Swaps in a nanobody against an Activator of Hsp90 ATPase homologue 1/2-like C-terminal domain-containing protein

The target was a bacterial Activator of Hsp90 ATPase homologue 1/2-like C-terminal domain-containing protein, and the sequence used may be a single domain of it. The binder was a nanobody of 118 residues. Every outcome below, like every structure, is a prediction drawn from computed models of the two proteins together, not a measurement. Residues are numbered sequentially along each chain.

Target sequence: MSQQQSQHFAFNPAFDFAIERFIDAPPRLVWEALTKPEHIKEWYMPRQWGRVVRTELELRPGGAFSIDIAVGEGQEVPNLGCVLDVVPNERLVWTSMLFPGYRPAVFDDIPITAVMTLKAEGSGTRYVFTALHRSEADLQTNQTSGFYEGTKIAVEQFVERVEAIR

Starting design: QVQLVESGGGLVQAGGSLRLSCAASGSTSSLANMGWYRQAPGKQRDFLAVIYDDGGTLYADSVKGRFTISRDNAKNTAYLQMNSLKVEDTAVYYCAALLRRPGITLYWGQGTQVTVSS

Folding the sequences together gives this model.
């Protein structure tokens, strides 16, 4: 049993990847940066690509995880996902396999379930982003398509944001 | 999902030119914006240019006038023409793409090395 997890999943390297960083800030501040719209818009994507026009994060099972970006021409299709689990200052889980309210989603990329965990470590936080995939093939594709590298960069931008606002 | 493959990197003398290509493949029907970043050793990744699906462009001040982004929508390919190259342009150049869909903001390529010698 991989451990310790008082939690609902065990990391499986055949299906999952994880990105771990120490953040020199307490879990409460890391949680604020992870969940508040004013912070999400600063780390979610570079502003040159578009403008975050709506952020909706309902911190409860079945709640919305939605970040709408105006890019190029016209309105965007909303970027919708579904929150699965929330433990304040400790864990946020969402999935792109479901629309809010647990409705089955339509997707044409590789869907994931994301598990973000915060654990106090000294005066800082051990942050882990874990992407769970449907299959080994989906994981391998995300690791070779640049999705993994892009996720690492997003996590680096998140760490920078948190440490800038501490 | 979409895969991005950069090409066209290499060694070039200062003052010279180089053209990078980024080909997108896979589920490209939702492809919206394509762009370029670079990262020099020990530095953060810097935005260079983005081209929108309607042809609009935006450039970083540091490359305005020297770099030109373009795209061929039929080939799902973006290009970065780099002129008047300087030693400080030495970096790994990364392609990125934005798709119009839930849960994902940007896809990234693996990068191509550009080295500008004096």
């Amino acid at each position: 049993m991989s451990q310790q997890q008082s939690q609902h999943f065990a990391f499986n390297p055949a299906f999952d990847f994880a990105i771990e960083r120490f953040i020199d800030a307490p879990p409460r501040l890391v949680w604020e940066a992870l969940t508040k719209p004013e912070h999400i818009k600063e780390w979610y994507m570079p502003r040159q690509w578009g403008r975050v026009v709506r952020t909706e994060l309902e911190l409860r099972p079945g709640g919305a995880f939605s970040i709408d970006i105006a890019v190029g021409e016209g309105q965007e299709v909303p970027n919708l996902g579904c929150v699965l689990d929330v433990v304040p200052n400790e864990r946020l889980v969402w999935t792109s396999m479901l629309f809010p309210g647990y409705r089955p989603a339509v997707f044409d990329d590789i869907p994931i379930t994301a598990v973000m965990t915060l654990k106090a470590e000294g005066s800082g936080t051990r942050y882990v982003f874990t992407a769970l995939h449907r299959s080994e093939a989906d994981l391998q594709t995300n690791q070779t398509s640049g999705f993994y590298e892009g996720t690492k960069i997003a996590v680096e931008q998140f760490v920078e944001r948190v440490e800038a606002i501490r | 999902q979409v895969q991005l493959v950069e090409s066209g990197g290499g060694l070039v003398q200062a003052g010279g030119s180089l053209r990078l290509s980024c080909a997108a493949s896979g589920s490209t029907s939702s492809l919206a914006n394509m762009g370029w970043y670079r990262q020099a050793p020990g530095k953060q990744r810097d935005f260079l240019a983005v081209i929108y699906d309607d042809g609009g462009t935006l450039y970083a001040d540091s490359v305005k006038g020297r770099f030109t982004i373009s795209r061929d929508n039929a080939k799902n390919t973006a290009y970065l023409q780099m002129n008047s190259l300087k030693v400080e342009d030495t970096a790994v150049y990364y392609c990125a793409a934005l798709l119009r869909r839930p849960g994902i903001t940007l896809y990234w390529g693996q990068g191509t090395q550009v080295t500008v010698s004096s």

In its modelled complex, the starting design leaned mostly on CDR3. Near the base of that loop, Ala96 and Leu98 packed against target Trp49, and Leu98 also reached Met45 and Val71. Further along, Arg100 formed a salt bridge with target Glu76, and Arg101 paired with Asp108 and Asp109. Pro102 lay on Asn79, Ile104 on Phe147 and Thr105 on Tyr44, while Leu106 covered Pro46 and Trp49. CDR1 and CDR2 added a smaller contact around Trp49: Asn33 hydrogen-bonded to its backbone, Val50 packed on its ring, and Tyr52 hydrogen-bonded to the backbone of Gln48. Framework residues, among them Tyr37, Phe47 and Trp108, filled in the edges.

The first design carried A97V/P102F, both in CDR3. Ala97 had only grazed target Trp49, while Pro102 had packed on Asn79. The pair is expected to be a weaker binder than the starting design, which stayed the best design so far. The model gave no dependable placement for the new side chains, so the contacts do not explain the result; both are bulkier than the old ones and may have crowded the loop.

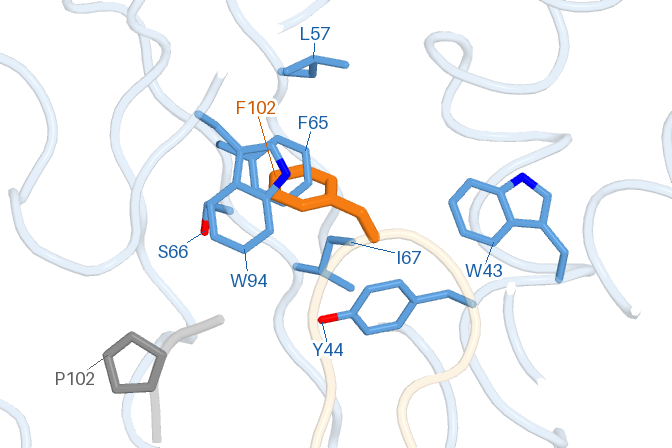
P102F laid onto the earlier design's pose, with the old side chain in gray, the new one in orange and target residues, including Tyr44, Phe65 and Trp94, in blue. Each close-up shows one of several predicted models, with close polar atoms joined by dashes; the text follows the consensus of the predictions, so the two can differ.

S30P/R101T paired a CDR1 swap with one in CDR3. Ser30 had no lasting contact with the target, whereas Arg101 held Asp108 and Asp109 through salt bridges and a hydrogen bond to the backbone of Asp108. A weaker binder is expected from this design, and the starting design was kept. Its pose was too uncertain to read contacts from, but threonine has no charge to offer two aspartates, which probably counted against it.

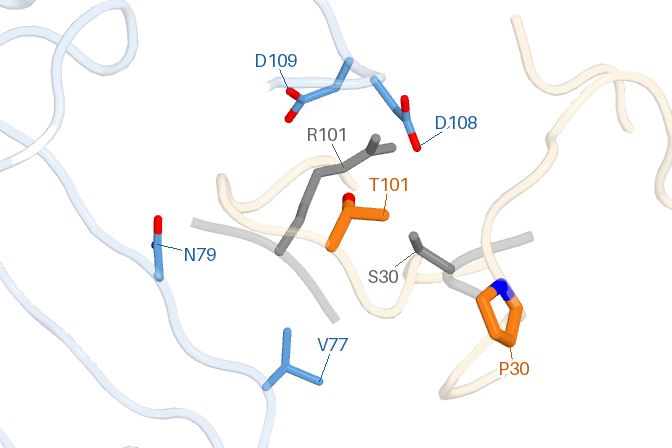
S30P and R101T, shown with target residues Val77, Asn79, Asp108 and Asp109.

V50W/R100N changed CDR2 and CDR3 together. Val50 had packed on target Trp49, and Arg100 had made a salt bridge with Glu76. Set against the starting design, the result is expected to be a weaker binder, so neither swap was carried forward. No reliable contacts could be read for Trp50 or Asn100. Neutral asparagine cannot replace arginine's salt bridge, though the much larger Trp50 may have mattered as well.

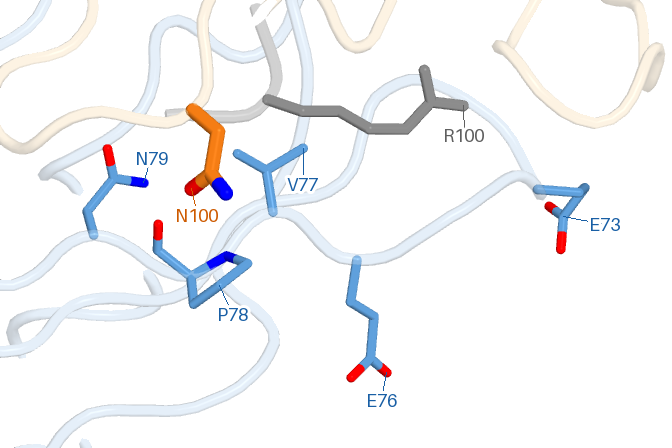
R100N, shown with target residues including Glu73, Glu76 and Asn79.

In G35K/R101I, Gly35, at the end of CDR1, had barely met target Trp49, and Arg101 again supplied the pairing with Asp108 and Asp109. This design too is expected to be a weaker binder, and the starting design remained the reference. The model did not settle on a trustworthy interface. A plausible reason is that isoleucine, being nonpolar, leaves the two aspartates without a charged partner.

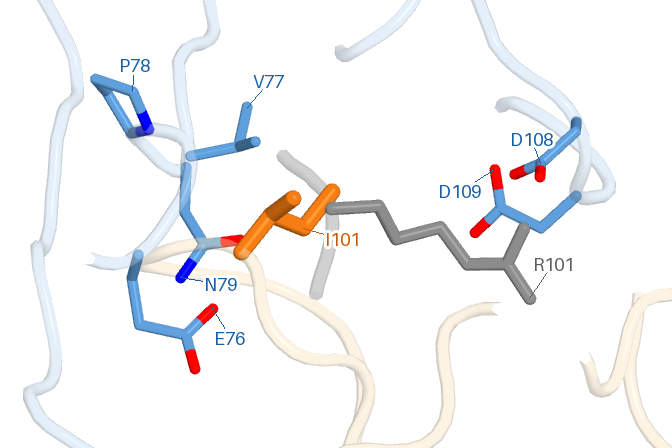
R101I laid onto the earlier design's pose, near target residues Glu76, Asn79, Asp108 and Asp109.

V50T/T105I returned to Val50, which packed on target Trp49, and added Thr105 in CDR3, which packed on Tyr44. The prediction was again unfavorable: the design is expected to be a weaker binder than the starting one, which was retained. With no confident contacts for either new residue, the cause stays open, though threonine is more polar than valine and may suit the ring of Trp49 less well.

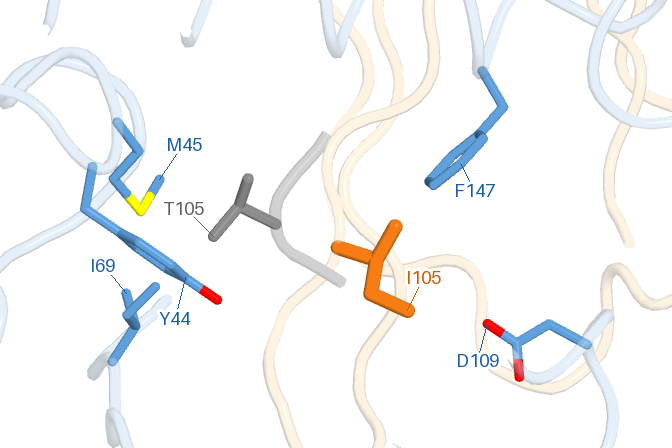
T105I laid onto the earlier design's pose, near target residues Tyr44, Met45, Ile69 and Phe147.

R101Y/I104E placed two swaps in CDR3. Arg101 had paired with target Asp108 and Asp109, and Ile104 had packed on Phe147. Compared with the starting design, this one is expected to be a weaker binder and was set aside. The placement was again unclear. The swaps took a positive charge away from two aspartates and put a negative one beside a nonpolar ring, and either change could plausibly hurt.

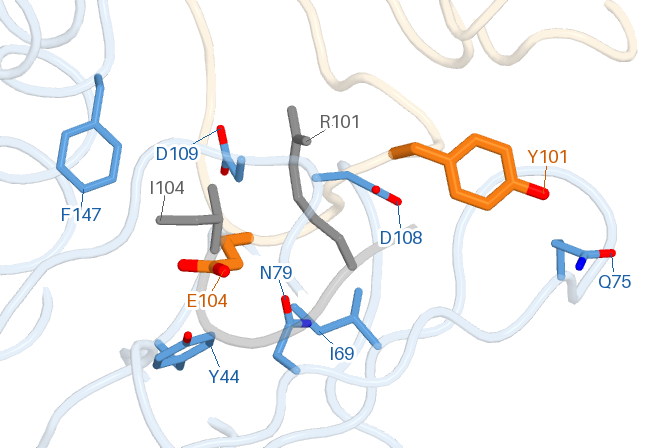
R101Y and I104E, shown with target residues including Asp108, Asp109 and Phe147.

Y52E/R101Y kept the same tyrosine swap but joined it to one in CDR2. Tyr52 had hydrogen-bonded to the backbone of target Gln48 and packed on Gly72, while Arg101 had gripped Asp108 and Asp109. The combination is expected to be a weaker binder, leaving the starting design in place. No contacts could be assigned with confidence, but tyrosine's neutral ring does not restore the charge lost at position 101.

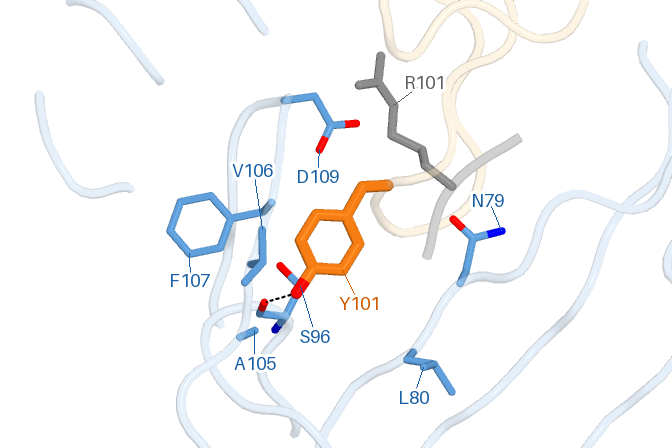
R101Y, shown with target residues including Asn79, Phe107 and Asp109.

G103P/T105N altered two neighboring parts of CDR3. Gly103 had only brushed target Tyr44, Asn79, Leu80 and Trp94, and Thr105 had packed on Tyr44. This design is expected to be a stronger binder than the starting one, and both swaps were carried forward. Pro103 packed on Phe147. Asn105 hydrogen-bonded to the backbone of Phe147 and to Thr151, and packed on Phe147 and Gly150. Ile104 gained packing on Val77 and Asn79, and Val50 on Gln48, while Tyr52 lost Gly72. Asparagine's polar side chain probably suited its new hydrogen-bonding partners, though the two swaps were not separated.

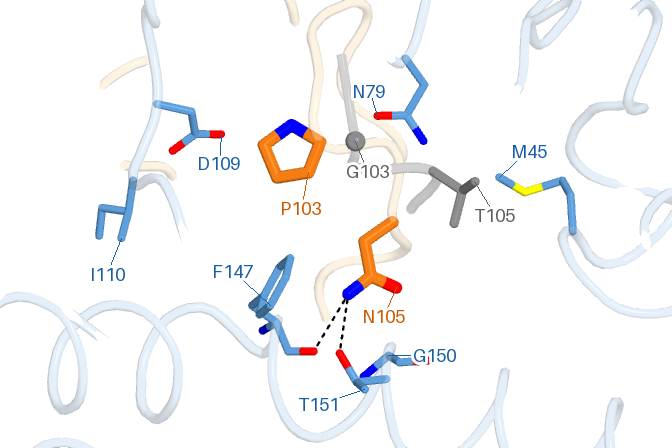
G103P and T105N, shown with target residues including Phe147, Gly150 and Thr151.

R101Y/P102R was built on this new best design. There, Arg101 packed on target Asp108 and Asp109 with a salt bridge to Asp109, and Pro102 packed on Asn79. The outcome is expected to be a weaker binder, so Arg101 and Pro102 stayed. Arg102 did reach Asp109 and hydrogen-bonded to the backbone of Ile110, and its own backbone bonded to Asn79. Tyr101 made only passing contacts, and Tyr107 lost its hydrogen bond to Asp109. It seems that an arginine at 102 did not make up for the one missing at 101.

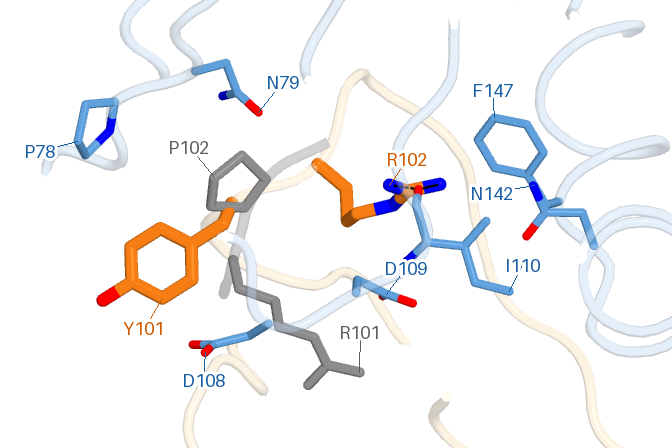
R101Y and P102R, shown with target residues including Asn79, Asp108, Asp109 and Ile110.

G35P/I104H combined Gly35, which hardly touched target Trp49, with Ile104, which packed on Met45, Ile69, Val77 and Asn79 and bonded to Asn79 through its backbone. The design is expected to be a far weaker binder than the best design so far, which did not change. No secure placement emerged. Histidine is more polar than isoleucine and probably fits that largely nonpolar group poorly, but the proline swap cannot be excluded as a cause.

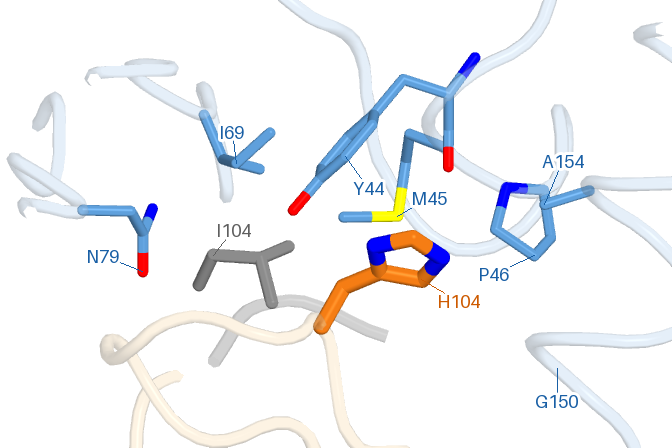
I104H, shown with target residues including Met45, Ile69 and Asn79.

D54V/L99I joined CDR2 to CDR3. Asp54 sat close to target Glu73, a like charge, and Leu99 only skimmed Asp109. Although the swap removed that repulsion, the design is expected to be a weaker binder and was not adopted. Val54 touched Glu73 and Gln75 lightly, and Ile99 still just met Asp109. Arg101 gained a salt bridge with Asp108, and Trp108 gained packing on Gly146. These contacts do not account for the loss.

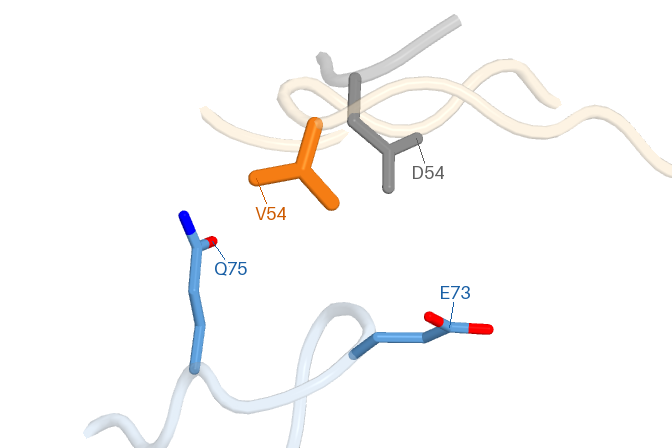
D54V, shown with target residues Glu73 and Gln75.

P102L/N105Y revisited two CDR3 positions. Pro102 packed on target Asn79, and Asn105 held the backbone of Phe147, Thr151 and Gly150. A weaker binder is expected here as well, and the best design so far kept its proline and asparagine. Leu102 still packed on Asn79 and added a backbone hydrogen bond to it. Tyr105 spread over Met45, Pro46, Trp49, Phe147 and Gly150 and bonded to the backbone of Tyr44. More contact did not bring a better prediction; perhaps the bulkier tyrosine cost too much in giving up asparagine's hydrogen bonds.

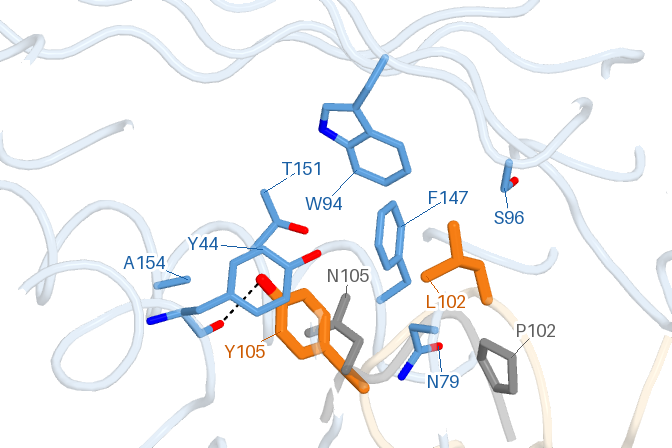
P102L and N105Y, shown with target residues including Tyr44, Asn79, Phe147 and Thr151.

A96L/P102T changed the base and the tip of CDR3. Ala96 packed on target Trp49 and Pro102 on Asn79. Relative to the best design so far, this one is expected to be a far weaker binder, and neither swap was kept. The whole pose shifted. Leu96 packed on Val71 instead of Trp49, Thr102 kept only a backbone hydrogen bond to Asn79, and Pro103 lost Phe147 while Asn105 lost Gly150. Leucine's extra bulk where alanine had fitted may have displaced the loop.

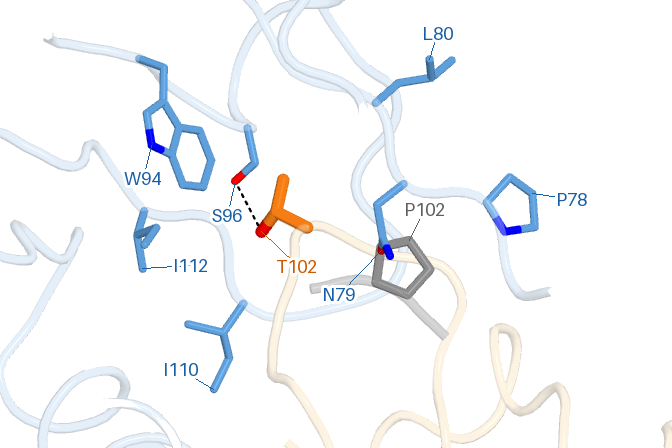
P102T, shown with target residues including Asn79, Trp94 and Ile110.

P102R/I104F brought arginine to position 102 beside a phenylalanine at 104. Pro102 packed on target Asn79, and Ile104 covered Met45, Ile69, Val77 and Asn79. This pair is expected to be a weaker binder, so the best design so far stood. Arg102 formed a salt bridge with Asp109 and a hydrogen bond to Asn142, but Arg101 moved its own salt bridge from Asp109 to Asp108. Phe104 packed on Tyr44 and Phe147, and Pro103 lost Phe147. The larger ring may have given up a good nonpolar fit, though the swaps were not tested apart.

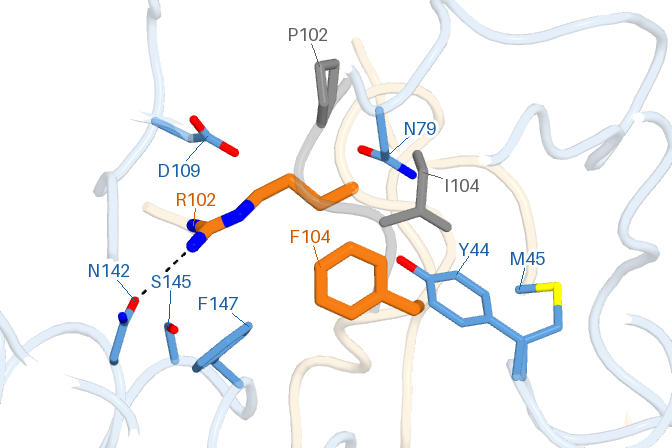
P102R and I104F, shown with target residues including Tyr44, Asp109, Asn142 and Phe147.

L98Q/P102R again used arginine at 102, now with a swap near the base of CDR3. Leu98 packed on target Met45, Trp49 and Val71, and Pro102 on Asn79. The design is expected to be a far stronger binder than the one it was built on, and both swaps were carried forward with G103P and T105N. The pose shifted. Gln98 packed on Trp49 and hydrogen-bonded to its backbone, Arg102 packed on Asp109, and Pro103 gained Ile69 and Val71. Asn33 lost its bond to the Trp49 backbone. Glutamine can form a side-chain hydrogen bond that leucine cannot, which may have helped, but the gain belongs to the pair.

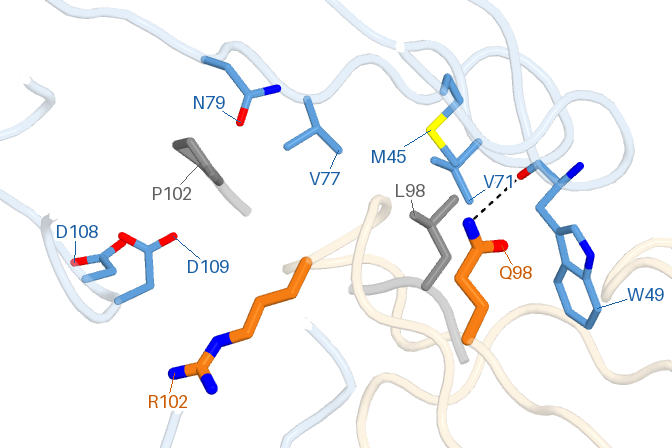
L98Q and P102R, shown with target residues including Trp49, Val71, Asn79 and Asp109.

N33S/Y52N altered CDR1 and CDR2 in this new best design. Asn33 packed on target Trp49, and Tyr52 hydrogen-bonded to the backbone of Gln48. The result is expected to be a far weaker binder, and both original residues were retained. The nanobody settled in a different pose, with Ser33 packing on and hydrogen-bonding to Trp49, and Asn52 packing on Val71 and bonding to its backbone. The new bonds evidently did not compensate in the prediction; the loss of tyrosine's large aromatic side chain may be part of the reason.

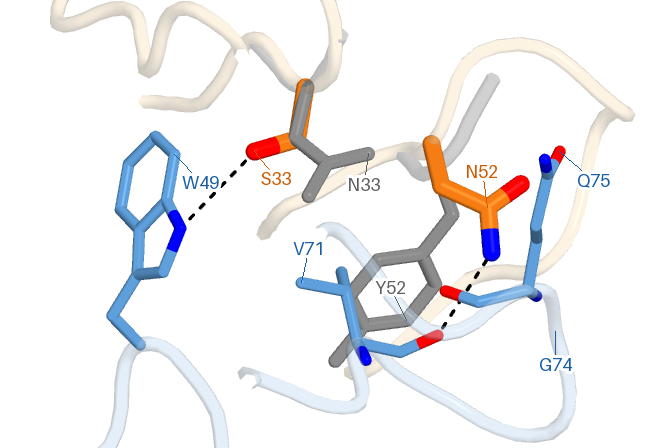
N33S and Y52N, with the old binder laid onto the new pose, near target residues Trp49, Val71, Gly74 and Gln75.

A32Y/I104N joined CDR1 to CDR3. Ala32 barely met target Val71, and Ile104 lay lightly against Tyr44, Met45, Gly146 and Gly150. A far weaker binder is expected, and the best design so far was unchanged. The pose shifted once more. Tyr32 packed on Val71 and bonded to its backbone, Asn104 packed on Tyr44 and Ile69 with a hydrogen bond to Tyr44, and Arg45 gained a salt bridge with Glu149. Asn105 lost Gly146. Despite the added bonds, polar asparagine probably suits this partly nonpolar pocket less well than isoleucine.

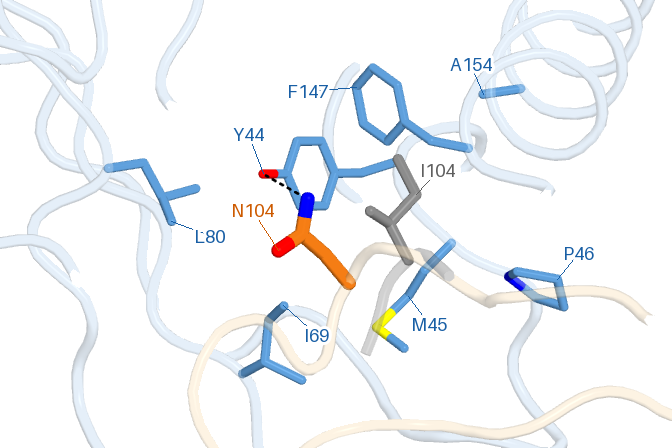
I104N, shown with target residues including Tyr44, Met45, Ile69 and Phe147.

The overall best was therefore the starting design with L98Q/P102R/G103P/T105N, expected to be a far stronger binder than the start, with moderate confidence in its modelled interface.

Final design: QVQLVESGGGLVQAGGSLRLSCAASGSTSSLANMGWYRQAPGKQRDFLAVIYDDGGTLYADSVKGRFTISRDNAKNTAYLQMNSLKVEDTAVYYCAAQLRRRPINLYWGQGTQVTVSS

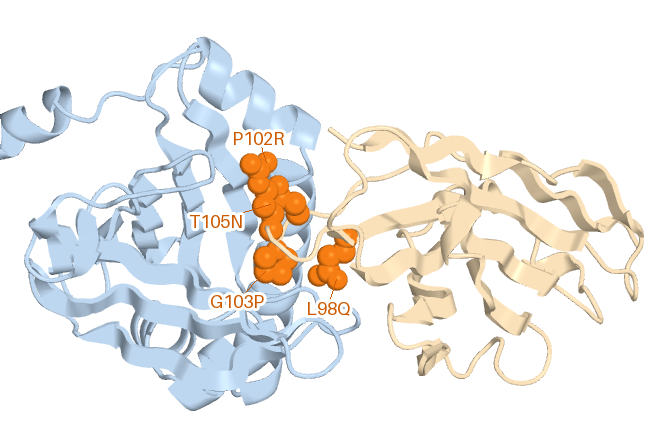
The whole final complex, with the target in pale blue, the binder in pale orange and the side chains that differ from the start as orange spheres.

The predictions favor a binder that works this target mainly through CDR3. Around target Trp49, they favor small residues at 50 and 96, tyrosine at 52, and a glutamine at 98 that can both pack and hydrogen-bond. Facing Asp108 and Asp109, position 101 appears to need arginine: threonine, isoleucine and tyrosine all came out weaker, though always alongside another swap. Arginine at 102 was favorable only together with L98Q, and lost when paired with R101Y or I104F. Position 103 did well as proline and 105 as asparagine, which in the final model packs on Gly146 and Phe147 and hydrogen-bonds to Ser145, but these two arrived together. Isoleucine at 104 is best left alone, since glutamate, histidine, phenylalanine and asparagine all accompanied weaker predictions. What to avoid, then, is removing the positive charge at 101, putting polar or bulkier residues at 104, and judging a swap by its number of new contacts, since several designs gained contacts and were still predicted to bind less well.